# Minibinder changes against gluconate 5-dehydrogenase

Target, gluconate 5-dehydrogenase from Pseudomonadota: MAPRNRGKIVSIGSVMSKLGRPTIVPYTATKGAVALMTQGLAAELGKHNIQVNAIGPGYIVTELNKALIADETFSNWVKSRTPAGRWGETSELIGAAIFLSSEASDYVSGHLLMVDGGLTSVV

Starting binder: SLREERKEAIVARIMEAFGLSEEEARELAEEMIEAAEEGREGVRIPVDDEEDLRALLASFIDLLDADFPVLQFHFYDDGGERYVSPTIPFPLD

Here is the predicted structure of the unmutated complex.
């Protein structure tokens, strides 16, 4: 493999990297693994000037979520649970990805950055 | 199968993100999956400006909804050019 001057690795985790819900245990385990893999890779790759981080999205409007978004009961729950009071947009994840892939994050490594409207920060 | 379902979801998103035919998108998705299974780096996508990078990330972030495999984005410079490589760090099955 050719050597690289520097690198960034960005994974997509979830609020379920830190939280659990009934019925989604395999998903939660996978996203928890992303969080710990991020730490392990950061520890291994730092000496090669590679930073490794993850983004933890909250409840985001996507094509695959259309039915859940349209479900008034579930959507009202999302809005009440999230301090921002709304679903997020995929465009609202992009800034985190650009930050974690750029020179601006050269001293950020092993981190799971939540982009979740405050969901995981409150009770 | 779960592997086939995940592959089809990747194909659909690549078609949307890059405006590719189903055949072209399938070839790209298969290369990403094959590279992951062989432990090698997958497709390299040059990123020349921020707007193209934003569009790419938006499309691939949508692929990471509930039932998708873990995706990573590897960003690196090579030969004075900047690249992103969407990478599947675990086998699909």
């Amino acid at each position: 493999m050719a050597p690289r001057n520097r690198g960034k690795i960005v994974s997509i985790g979830s609020v379920m990297s830190k939280l659990g819900r009934p019925t989604i245990v395999p998903y939660t385990a996978t996203k928890g693994a992303v969080a710990l893999m991020t730490q392990g890779l950061a520890a291994e790759l730092g000496k090669h000037n590679i930073q490794v981080n993850a983004i933890g999205p909250g409840y985001i409007v996507t094509e695959l979520n259309k039915a859940l978004i349209a479900d008034e009961t579930f959507s009202n729950w999302v809005k009440s649970r999230t301090p921002a009071g709304r679903w997020g947009e995929t465009s609202e994840l992009i800034g985190a990805a650009i930050f974690l892939s750029s020179e601006a994050s050269d001293y950020v490594s092993g981190h799971l950055l939540m982009v979740d409207g405050g969901l995981t920060s409150v009770v | 199968s779960l592997r086939e379902e995940r592959k089809e979801a990747i194909v659909a998103r690549i078609m949307e993100a890059f405006g590719l035919s189903e055949e072209e998108a399938r070839e790209l998705a298969e290369e990403m999956i094959e590279a992951a299974e062989e432990g090698r780096e997958g497709v390299r996508i040059p990123v020349d400006d921020e707007e193209d990078l934003r569009a790419l990330l938006a499309s691939f972030i949508d692929l990471l909804d509930a039932d998708f495999p873990v995706l990573q984005f590897h960003f690196y410079d090579d030969g004075g050019e900047r690249y992103v490589s969407p990478t599947i760090p675990f086998p699909l099955d």

All structures and binding outcomes here were computed by a model, and none was measured.

## 1. E50I and Q72R

After E50I and Q72R, predicted affinity was far lower. In the starting binder, E50 in helix 3 had rested on target I98, while Q72 in strand 1 had contacted target I9 and hydrogen-bonded to target S11. Arginine may have been too long for that site, but the mutant had no reliable placement to show which change mattered.

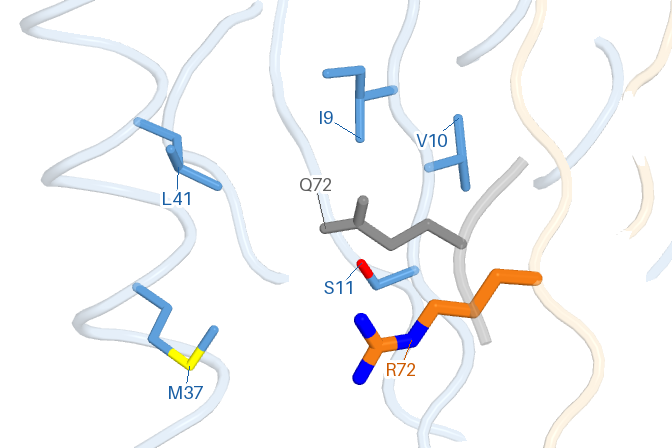
Q72R near target I9, S11 and M37, with the old side chain gray, the new one orange and target residues blue. Throughout, dashed lines are the polar contacts of just the one model drawn; only those that persist from model to model count as bonds in the text.

## 2. D65I and P89S

D65I and P89S left the binder weaker in the prediction. In helix 3, I65 traded a hydrogen bond to target T62 for packing against target I60, T62 and L93. Loop residue S89 lost proline's contact with target M37. The added nonpolar packing apparently did not cover these losses.

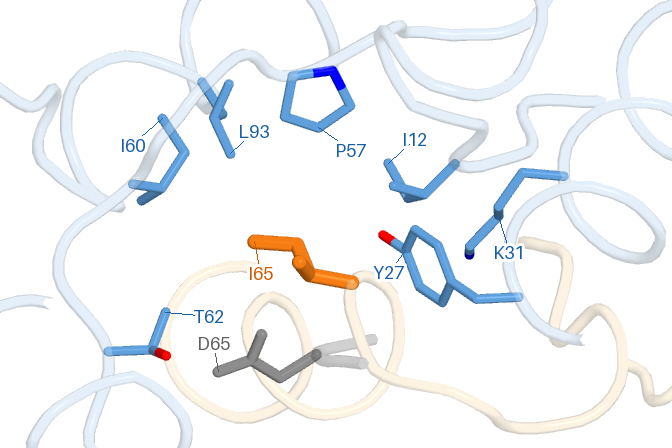
D65I near target I60, T62 and L93.

## 3. D77E

The model placed D77E about level with the best design so far, still the starting binder. The longer acid in strand 1 lost the salt bridge to target R6, suggesting that this pairing contributed little. The change was not kept.

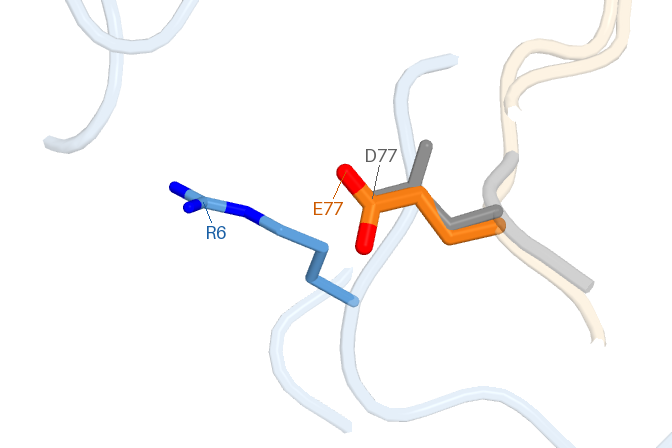
D77E beside target R6.

## 4. L57E and I61Y

With L57E and I61Y, computed affinity fell steeply, and the mutant could not be placed with confidence. In helix 3, L57 had lain against target I94 and A97, and I61 against target L93. A charge and a bulky ring probably suited this hydrophobic surface poorly.

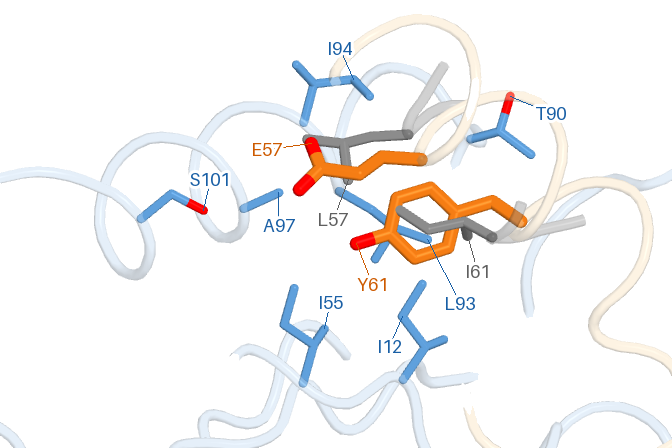
L57E and I61Y near target L93, I94 and A97.

## 5. R13E and V70T

R13E and V70T made a weaker predicted binder, with an uncertain placement. R13 in helix 1 had only grazed target E63, and V70 in strand 1 had rested on target V34. Either an acid near an acid or a hydroxyl against valine could have been unfavorable.

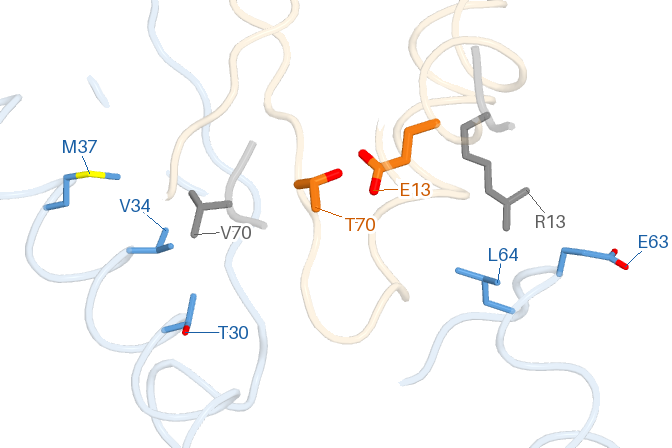
V70T and R13E, laid onto the earlier pose, near target V34 and E63.

## 6. D62E and P69L

D62E with P69L scored above the best design so far in the model, and both were kept. E62 in helix 3 only brushed target T90. Loop residue L69 made a backbone hydrogen bond to target K31, and binder F90 gained target T30 and A33. Removing proline may have freed the loop backbone, though neither change was tested alone.

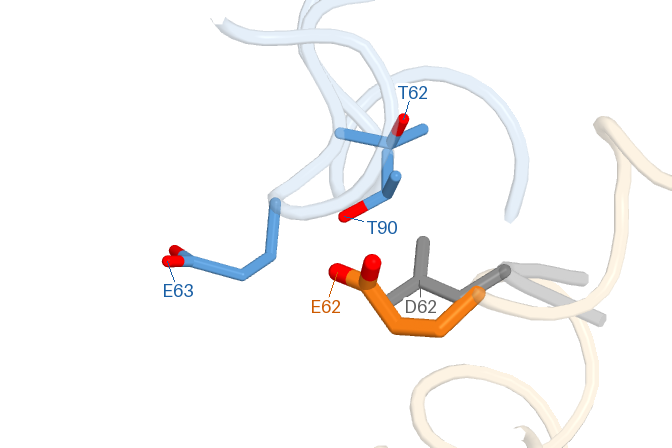
D62E near target T62, E63 and T90.

## 7. E81R

After E81R, predicted affinity was lower. Neither side chain at this strand 2 position held a lasting target contact. Binder I61, Y76 and F90 lost some packing, so any effect was probably indirect.

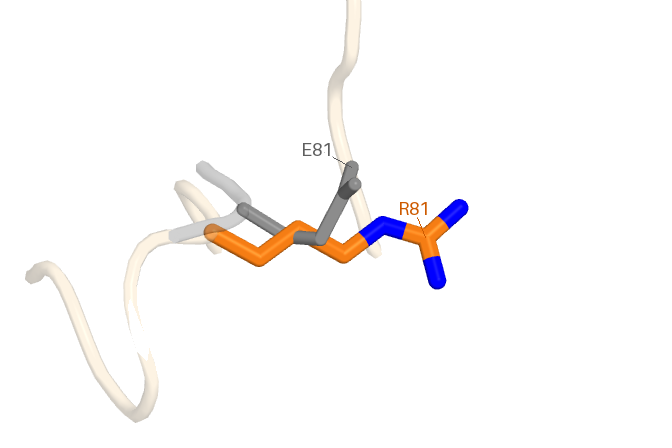
E81R, with no target residue close enough to draw.

## 8. Q72N and D77E

Q72N and D77E left a much weaker binder in the model, and the pose shifted. N72 lost glutamine's packing on target I9 and its hydrogen bond to target S11, while E77 made no lasting contact. Since D77E alone had been neutral earlier, the shorter amide at 72 was the likelier cause.

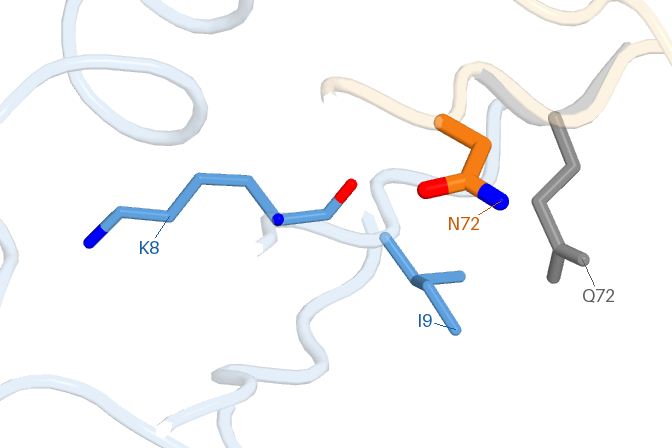
Q72N near target K8 and I9, with the old binder laid onto the new pose.

## 9. D67W and F75T

The prediction put D67W with F75T far below the best design so far. Loop residue W67 found no stable contact. In strand 1, T75 kept the backbone hydrogen bond to target K8 but lost the ring's packing against target K8, V10 and S101. Strand pairing alone seemed insufficient there.

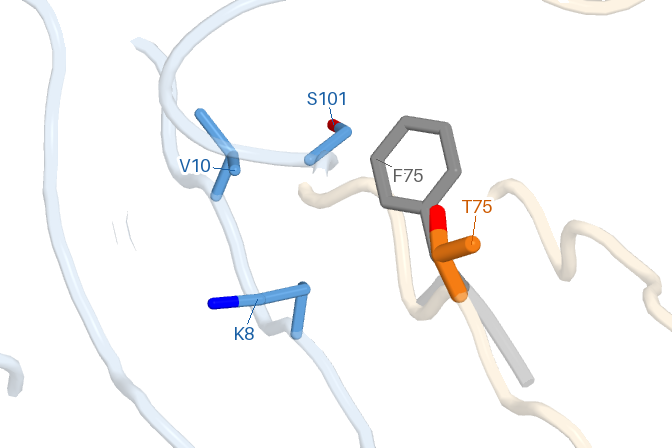
F75T near target K8, V10 and S101.

## 10. R13E and D77E

After R13E and D77E, modelled affinity dropped. Binder R13 had come to rest on target L64, which E13 only skimmed, and E77 remained marginal. The earlier neutral result for D77E pointed toward position 13.

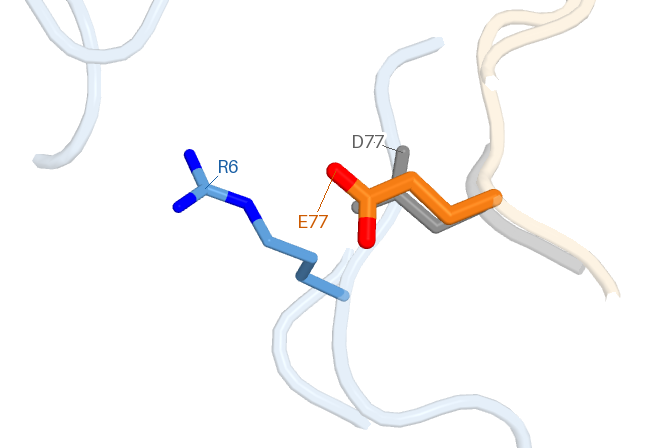
D77E beside target R6.

## 11. E16R

E16R gave a stronger predicted binder and was carried forward. E16 in helix 1 had grazed target E63, whereas R16 had no persistent contact. Binder L53 and L57 gained packing on target I98. Removing an acid near target E63 may have eased repulsion.

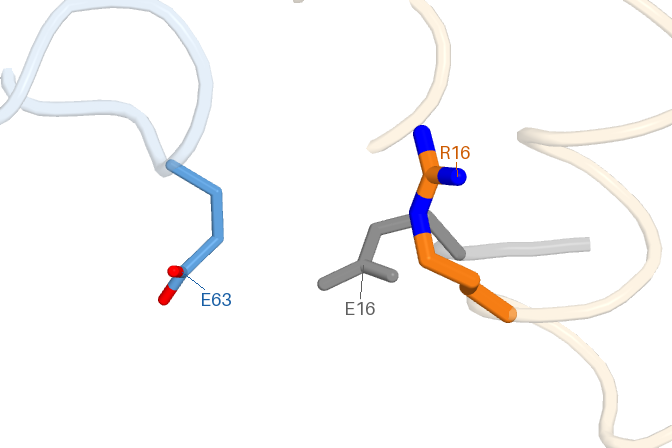
E16R near target E63.

## 12. R13E and P89T

The model ranked R13E with P89T far below the best design so far, in a shifted pose. Binder position 13 touched target L64 only lightly before and after. T89, like S89 earlier, lost target M37, suggesting that proline's nonpolar ring fitted there better than a small polar side chain.

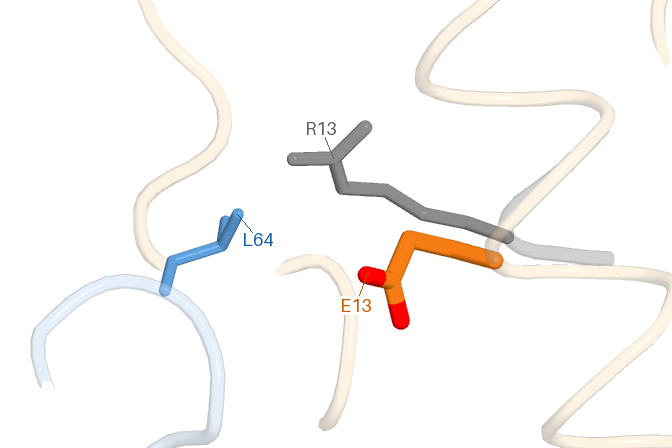
R13E beside target L64.

## 13. A55E and A66V

After A55E and A66V, predicted affinity was higher, and both changes were retained. Position 55 in helix 3 stayed clear of the target, and loop position 66 still only brushed target S14, so their own contacts did not explain the gain. Elsewhere, binder L64 gained packing on target S14 and binder D67 on target K18, while binder R82 no longer sat near the like charge of target R6.

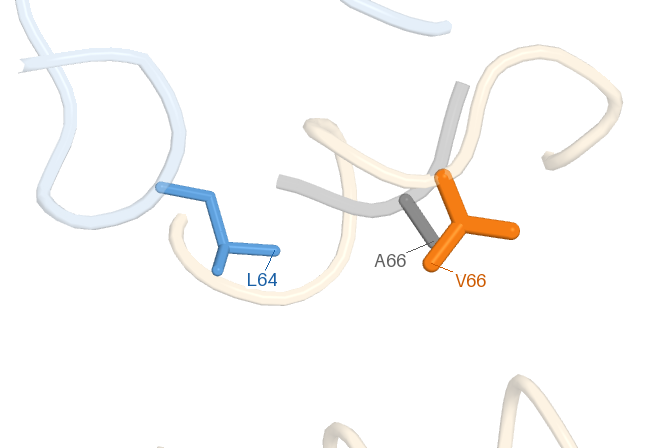
A66V near target L64.

## 14. R13V and L64S

R13V and L64S left the binder far weaker by prediction. V13 lost contact with target L64. In helix 3, binder S64 kept target I12 and gained a backbone hydrogen bond to target K31, but lost packing on target S14 and backbone pairing with target V15. Serine was perhaps too small to seat the helix.

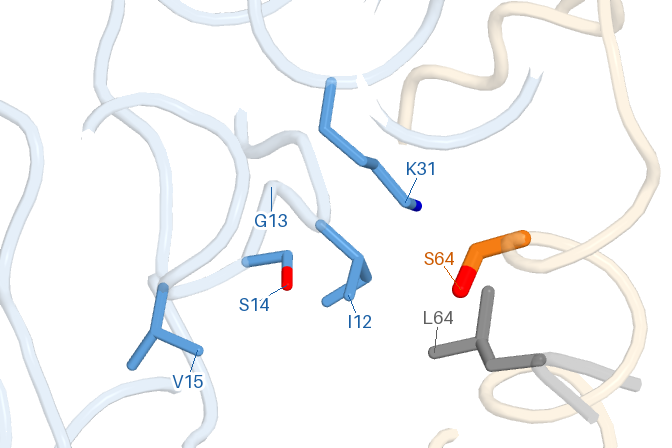
L64S near target I12, S14, V15 and K31.

## 15. D65P and F90L

Modelling placed D65P with F90L far below the best design so far. P65 lost the hydrogen bonds to target T62 and the backbone of target L64, and may have distorted helix 3. Loop residue L90 hardly reached target M37, where phenylalanine had covered target A33, V34 and M37.

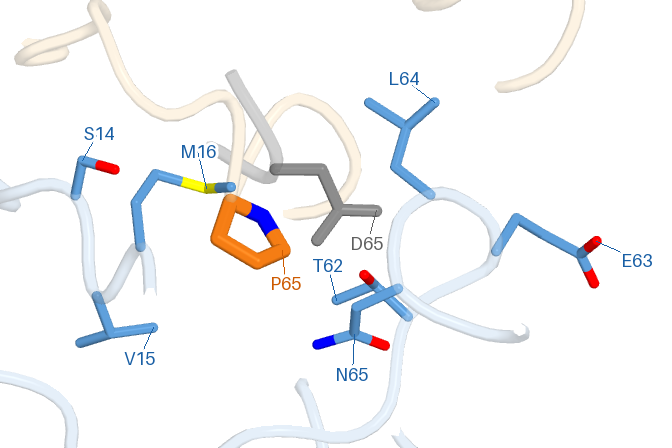
D65P near target T62, E63 and L64.

## 16. E62K and H74F

After E62K and H74F, computed affinity was about the same, and neither was kept. K62 had no lasting contact, but E62 had been peripheral too. F74 in strand 1 lost target M1 and retained target I9, so either ring appeared adequate.

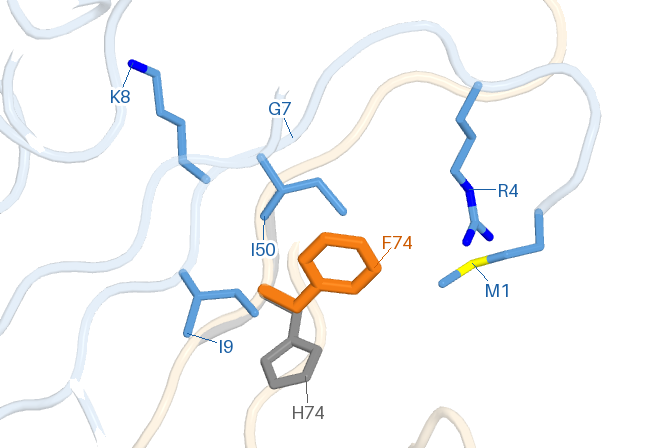
H74F near target M1 and I9.

## 17. R13K and R54L

R13K and R54L produced a much weaker predicted binder with a shifted pose. K13 only skimmed target L64. In helix 3, L54 touched target A97 instead of target I94 and I98, and binder E50 and L53 also lost target I98. Arginine's long aliphatic stem may have provided reach that leucine lacked.

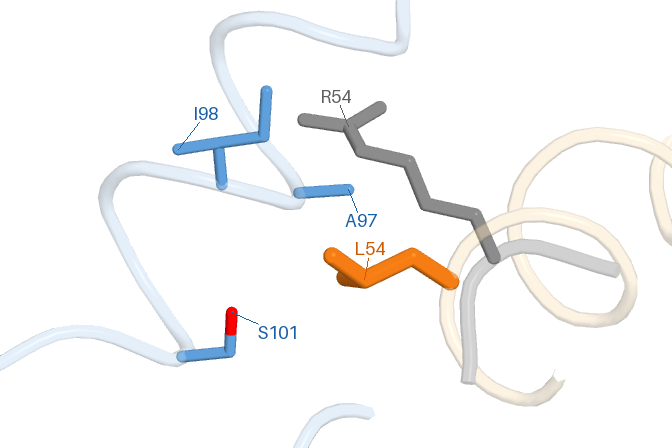
R54L near target A97, I98 and S101, with the old binder laid onto the new pose.

## The best design and what the target wants

The best design came from mutant 13 and carried E16R, A55E, D62E, A66V and P69L. It was predicted to bind far better than the start, with a confidently modelled interface.

Final binder: SLREERKEAIVARIMRAFGLSEEEARELAEEMIEAAEEGREGVRIPVDDEEDLRELLASFIELLDVDFLVLQFHFYDDGGERYVSPTIPFPLD

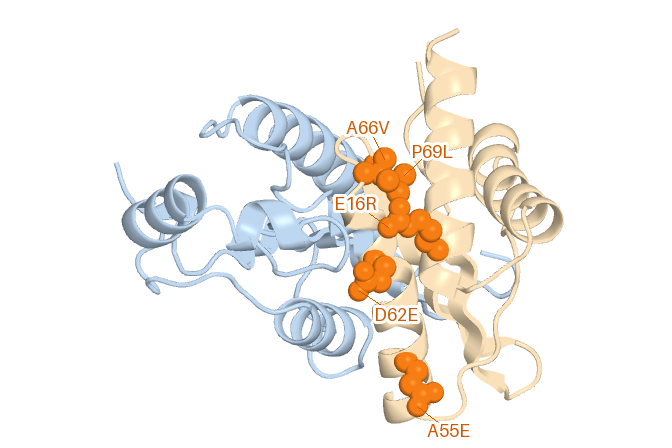
The final complex, with the target pale blue, the binder pale orange and side chains that differ from the start as orange spheres.

The predictions favored a binder strand, L71 to F75, paired with the backbone of target K8 to I12, with glutamine at 72 reaching target S11 and a large ring at 75. They also favored aliphatic packing from binder R54, L57 and I61 across target L93, I94 and I98, and from binder L64 on target I12 and S14. Binder D65 supplied hydrogen bonds around target T62, while binder V70, P89 and F90 covered target A33, V34 and M37. Binder R13 lay on target L64, and every mutant replacing it fared worse.

Most changes came in pairs, so these individual preferences remained inferences. The predicted gains came at peripheral positions with the core side chains intact. The model disfavored shrinking those side chains, putting charged or polar groups on the hydrophobic patches, and removing the hydrogen-bonding groups at binder positions 65 and 72.